Mutating a nanobody against a FixH family protein

The target is a FixH family protein from Bacillaceae, possibly a single domain of it.

Target sequence: MRGLLTTILAFILLVGCSQEDGGNEVSLEMIDVTIDVEDEQQVGELFDLQTWVAQGDDKVEDAHEVLFELWKNGDRDNGEFHEAVHEKDGLYSAPVKVSEDGIYLLQAHVTARDMHVMPTQEIIVGAVSEEEREAFYEDRE

Starting nanobody: QVQLVESGGGLVQAGGSLRLSCAASGFTVSKYFMYWYRQAPGKEREWVAAILERISRTEYADSVKGRFTISRDNAKNTVYLQMNSLKPEDTAVYYCYVDLDGDYWGQGTQVTVSA

Backbone model:
Amino acid sequence: MRGLLTTILAFILLVGCSQEDGGNEVSLEMIDVTIDVEDEQQVGELFDLQTWVAQGDDKVEDAHEVLFELWKNGDRDNGEFHEAVHEKDGLYSAPVKVSEDGIYLLQAHVTARDMHVMPTQEIIVGAVSEEEREAFYEDRE
Amino acid sequence: QVQLVESGGGLVQAGGSLRLSCAASGFTVSKYFMYWYRQAPGKEREWVAAILERISRTEYADSVKGRFTISRDNAKNTVYLQMNSLKPEDTAVYYCYVDLDGDYWGQGTQVTVSA
């Protein structure tokens, strides 16, 4: 009786759930959101706002939301919002056109994997004087 | 000067409801993403909900979806979190948050859900 019960328990344990990836699918890693936009752009020309969304090696293709906020430095109250669509491989994009020269800030609002992550990057659009560039970067030290 | 003041926390039994308020001053809530976060004892602060009026957008963490509702009252410059079907796991300090070229947090309001 003792040897038979031990064999059955060992067999059941071996056949159990050891192959399920559920624990690996519940990642402890924060999502990585990387804005991918050239930092100099032209007034009046379409360009793509872009961000990559990943969690470790996993390309996050099913983000619940990717929303870009774009505003001219010092004028966030009048900022624009652009919904992105998934292109491929965790890349999300939205087309935009900017009508005024200036230094802009781009924030990607990403909701995915029960997280919300919001990186920000500056973009220079059109003609921006050396004085304006210097003033902007001095404030950011 | 930007200020966020939360209120409405308290002790409630599981299955109960509470409504949190975040009174804002120094900016207009309807123009920015407004957020609720929470922090349980010994845990990292975690996102709960977000609202942006300008594009009629609300978002929720999966753990609260269907039970919590974020809303605002623009006349009062206030954001709300209606919390229904509360669970002991919802016990935390709840914080209002906004990013206005810098992080602005309220002081937090304690929510305690007893079994």

The site spans a strand surface on the target, including E65, L67, F81, H109, H116 and M118, and neighboring loop residues such as R76, D77 and G79. Numbering is sequential along each chain, without an antibody scheme. All structures and outcomes here come from computation, and none is measured. Each round mutates the baseline, the best nanobody so far.

Round 1. F33I and L100V together give a large predicted loss. Binder F33, in CDR1, lies against target L67, F81 and H109, while L100 in CDR3 only grazes target R76. The variant cannot be placed reliably. The missing ring is the likelier cause, though the pair leaves this open.

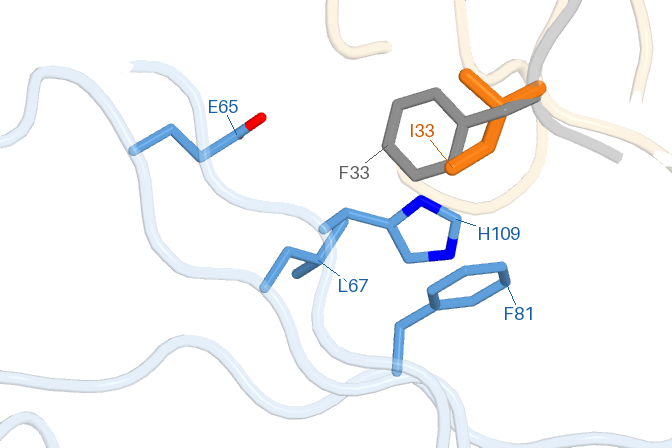
F33I near target L67, F81 and H109, with the old side chain gray, the new one orange and target residues blue. Each close-up shows one of several predicted models, with close polar atoms joined by dashes; only those that persist from model to model count as bonds in the text.

Round 2. With R54D and Y97L, predicted binding is greatly reduced, and no dependable pose emerges. In CDR2, R54 had hydrogen-bonded to the backbone of target G79 and rested on F81; Y97 in CDR3 had brushed target M118. Aspartate cannot donate that bond and may be repelled by target D77.

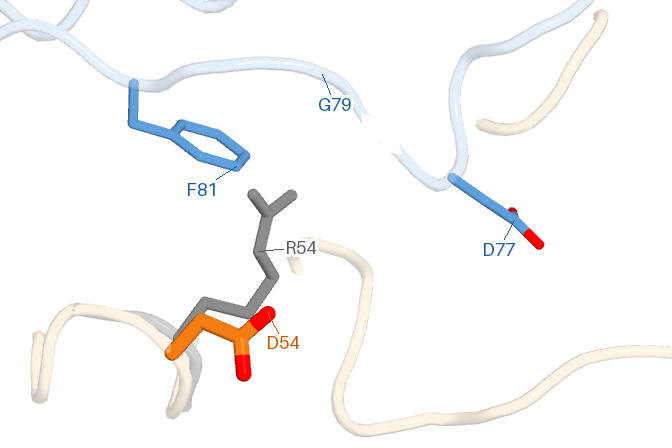
R54D, laid onto the earlier pose, near target D77, G79 and F81.

Round 3. E59D with Y97K reduces predicted binding. The shorter CDR2 acid keeps its hydrogen bond to target H64 and adds one to T111, but stops packing on E65 while staying near its negative charge. K97 scarcely reaches target M118. The pose shifts: binder L100 gains a backbone bond to target R76, but Y35 loses its bond to target H109 and I55 leaves target L67.

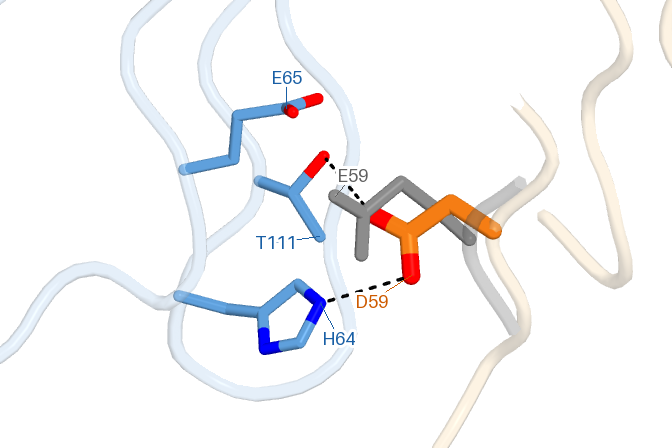
E59D beside target H64, E65 and T111.

Round 4. F33V alone causes a large predicted loss, with no trustworthy pose. Valine is hydrophobic but probably too small to span target L67, F81 and H109 as the ring does.

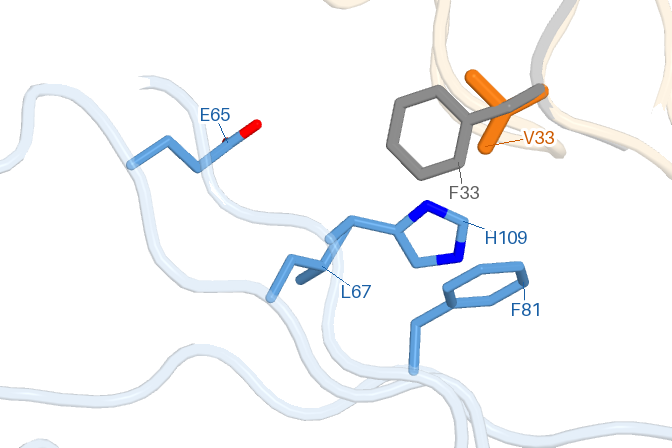
F33V, laid onto the earlier pose, near target L67, F81 and H109.

Round 5. R54G and R57L sharply reduce predicted binding and leave the pose uncertain. Glycine removes the side chain that reached target G79 and F81. Leucine, also in CDR2, cannot form the salt bridges R57 made with target E65 and E83. This round cannot separate their costs.

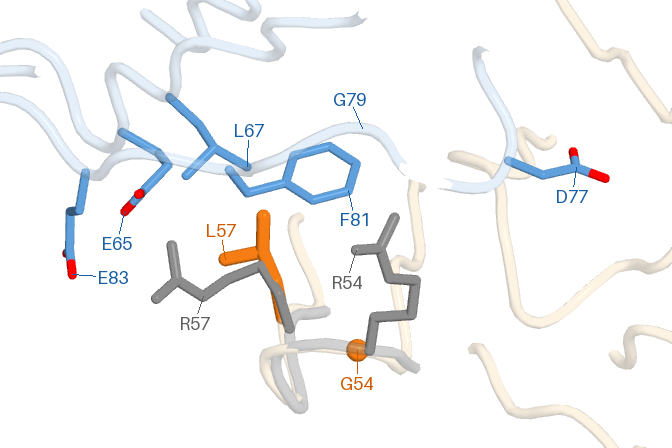
R54G and R57L near target E65, G79, F81 and E83.

Round 6. Y32V plus F33L brings a large predicted loss, again without a credible pose. Binder Y32 had packed on target R76 and D77 and hydrogen-bonded to D77. Removing adjacent CDR1 rings plausibly weakens the hold on both that loop and the patch around target L67.

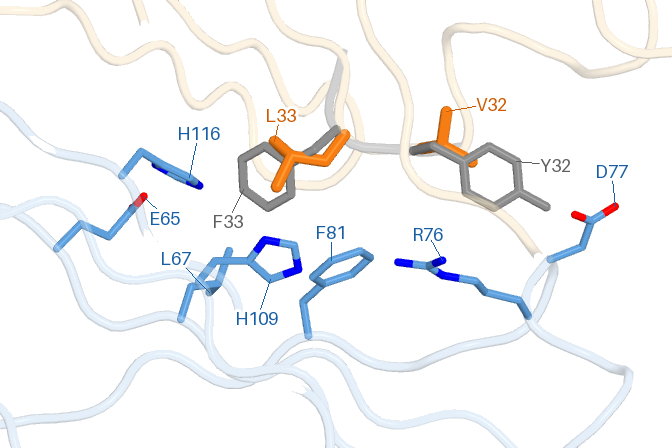
Y32V and F33L, laid onto the earlier pose, near target L67, R76, D77, F81 and H109.

Round 7. Y35F improves predicted binding. This CDR1 ring still packs on target H116 and M118 but gives up its hydrogen bonds to H109 and H116, while binder L100 gains a backbone bond to target R76. Perhaps burying the hydroxyl cost more than its bonds repaid. Y35F joins the baseline.

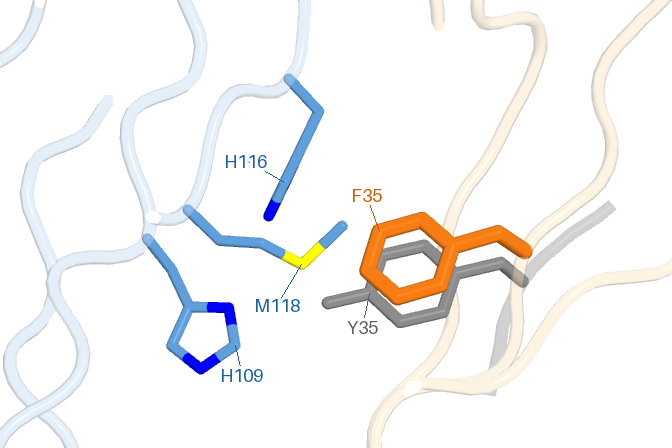
Y35F beside target H109, H116 and M118.

Round 8. Combining D99Y and L100I in CDR3 produces a large predicted loss. Y99 keeps the backbone bond to target R76 but loses the hydrogen bond to Q107, and I100 no longer bonds to R76. Binder Y32 also loses its bond to target D77. New links from binder R54 to target E69 and D77 apparently fail to compensate.

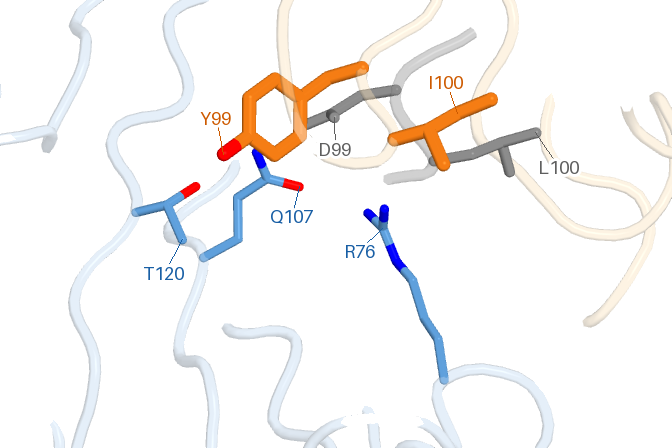
D99Y and L100I near target R76, Q107 and T120.

Round 9. L52W with I55F lowers predicted binding greatly. Both CDR2 positions still touch target F81, and contact with target L67 passes from position 55 to 52. Such similar contacts hardly explain the loss, though the larger rings may crowd each other.

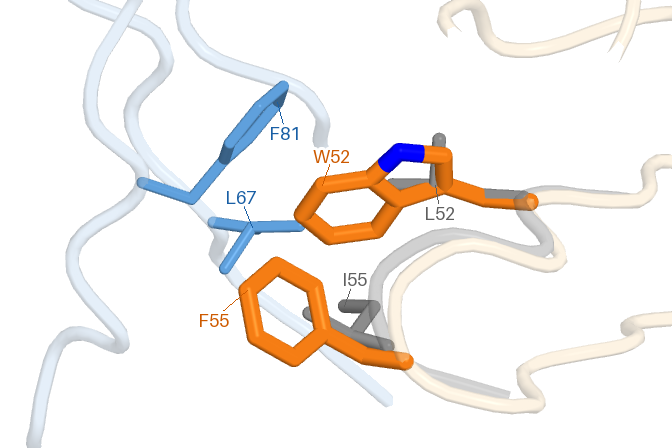
L52W and I55F at target L67 and F81, with the old binder laid onto the new pose.

Round 10. R54K leaves predicted binding essentially unchanged. Lysine drops the packing on target F81, keeps the bond to the G79 backbone and adds one to the D77 backbone. A long, positive hydrogen-bond donor seems to suit this loop. The baseline keeps R54.

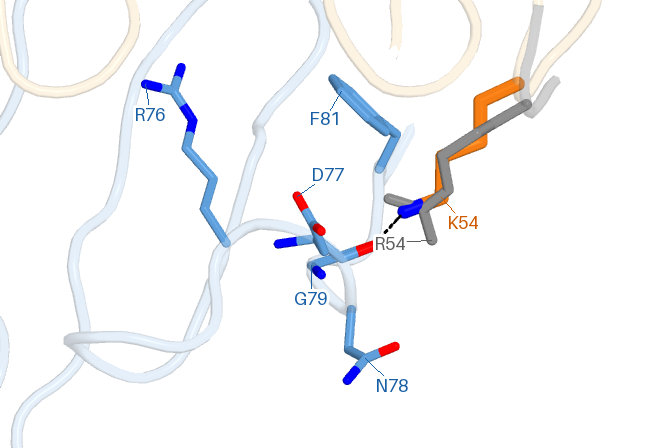
R54K beside target D77, G79 and F81.

Round 11. After Y32F and R54Y, predicted binding is reduced. The new rings pack on target R76 and F81, respectively, but the hydrogen bonds to target D77 and G79 disappear. The pose shifts, and binder L100 loses its bond to target R76. Packing alone seems insufficient along this polar loop.

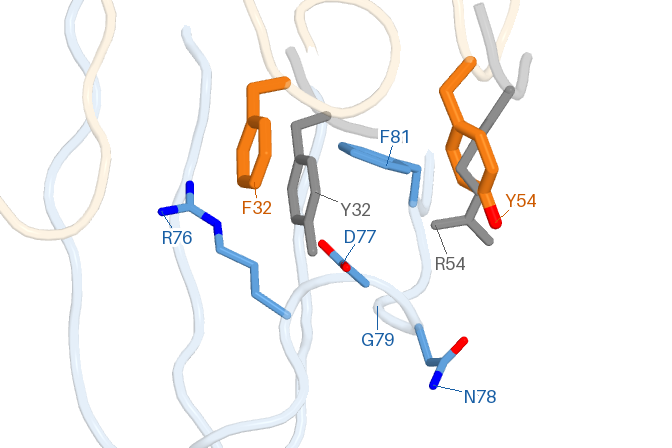
Y32F and R54Y near target R76, D77, G79 and F81.

Round 12. Y97K by itself gives a predicted loss. In this baseline Y97 packs on target M118, which lysine only skims, although binder D99 gains a salt bridge with target R76. Methionine probably favors a ring over a charged neighbor.

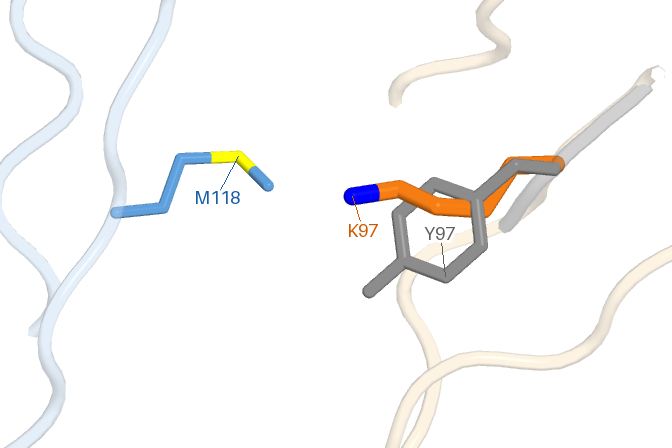
Y97K at target M118, with the old binder laid onto the new pose.

Round 13. Pairing Y32F with Y97K yields a large predicted loss. Position 97 and binder D99 behave as in round 12, but F32 loses the hydrogen bond to target D77 and only brushes R76. The steeper drop than with Y97K alone suggests that the Y32 hydroxyl matters.

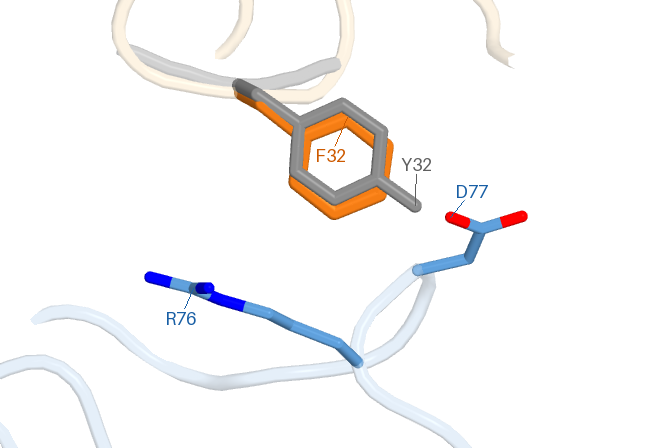
Y32F beside target R76 and D77.

Round 14. F33W reduces predicted binding. Tryptophan stays against target H109 and hydrogen-bonds to it, but leaves L67, and binder L100 loses its bond to target R76. With the smaller substitutions also faring poorly, phenylalanine appears to fit this spot best.

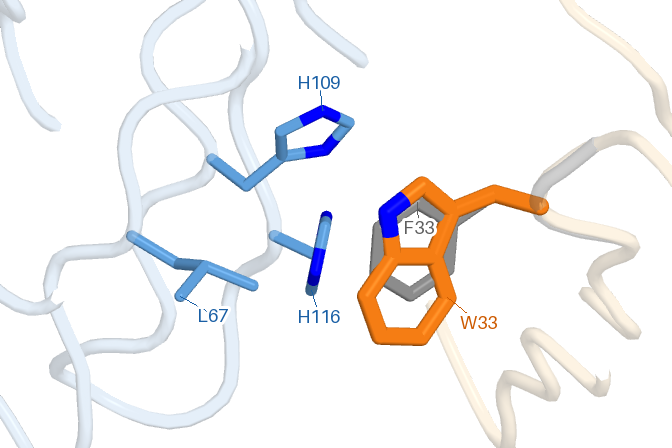
F33W near target L67, H109 and H116, with the old binder laid onto the new pose.

Round 15. L52Q brings a predicted gain. Glutamine packs on target F81 just as leucine did, so the contacts do not explain the improvement; an accompanying shift in pose may contribute. L52Q is carried forward.

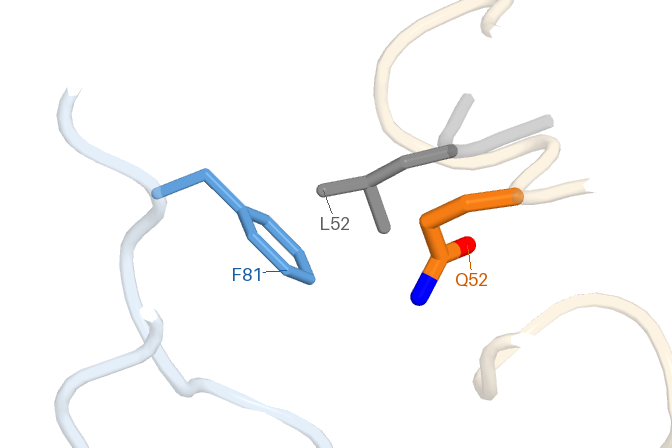
L52Q beside target F81.

Round 16. With V29F and R57L, predicted binding is improved. Position 29 in CDR1 has no consistent target contact before or after. L57 still packs on target E65, without the salt bridges to E65 and E83. As the pose shifts, binder T28 gains a hydrogen bond to target D77 and Y32 gains one to its backbone, while binder K31 loses its salt bridge there. Neither mutation can be credited alone, but tolerance of L57 here points toward R54G as the problem in round 5. Both enter the baseline.

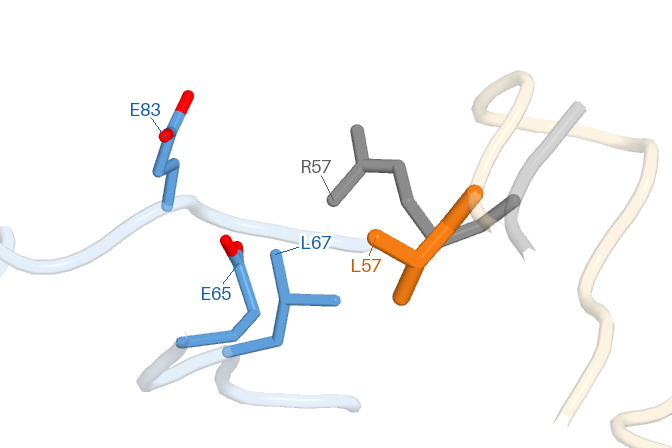
R57L near target E65, L67 and E83.

Round 17. F35M results in a predicted loss. Methionine touches target H116 and M118 just as phenylalanine does, so the contacts give no clear reason. A rigid, flat ring may fit better than a flexible chain. F35 stays.

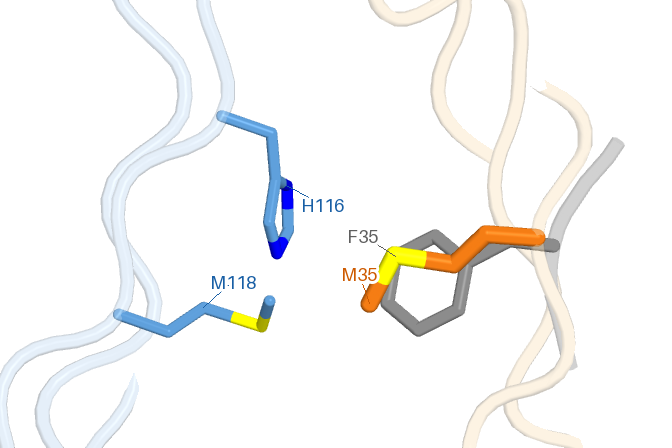
F35M beside target H116 and M118.

The best design carries V29F, Y35F, L52Q and R57L. It shows a large predicted gain over the start and a confidently modelled interface.

Final nanobody: QVQLVESGGGLVQAGGSLRLSCAASGFTFSKYFMFWYRQAPGKEREWVAAIQERISLTEYADSVKGRFTISRDNAKNTVYLQMNSLKPEDTAVYYCYVDLDGDYWGQGTQVTVSA

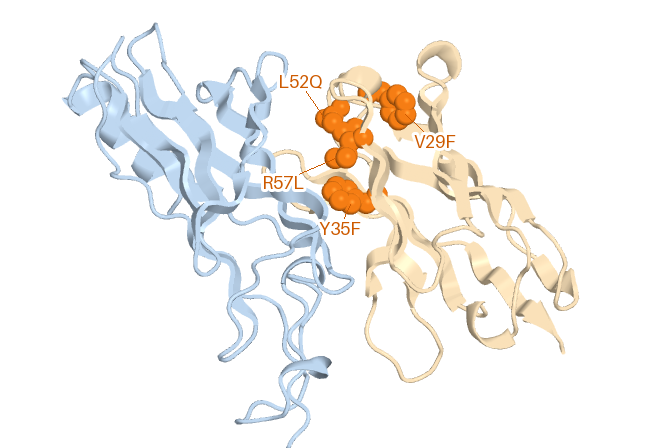
The final complex, with the target pale blue, the binder pale orange and side chains that differ from the start as orange spheres.

The predictions favor a binder with well-fitted rings over the target's strand surface: F33 against target L67, F81 and H109, F35 against target H116 and M118, and Y97 on target M118. Binder I55 and Q52 add packing on target F81. Framework W47, never varied, covers target T111 and D114 through H116.

Along the target's R76–G79 loop, they favor polar partners. Binder Y32, supported by T28 and K31, hydrogen-bonds to target D77; arginine or lysine at binder position 54 reaches the target backbone; and binder D99 and D101 pair with target R76, with D99 also bonding to target Q107. Salt bridges from binder position 57 appear dispensable, at least alongside V29F.

The changes to avoid, on these predictions, are shrinking or enlarging F33, tyrosine or methionine in place of F35, lysine at 97 and removal of the Y32 hydroxyl. Stripping the positive charge from 54, placing large rings at 52 and 55, and replacing D99 also look unfavorable, though each was tried only in paired mutations.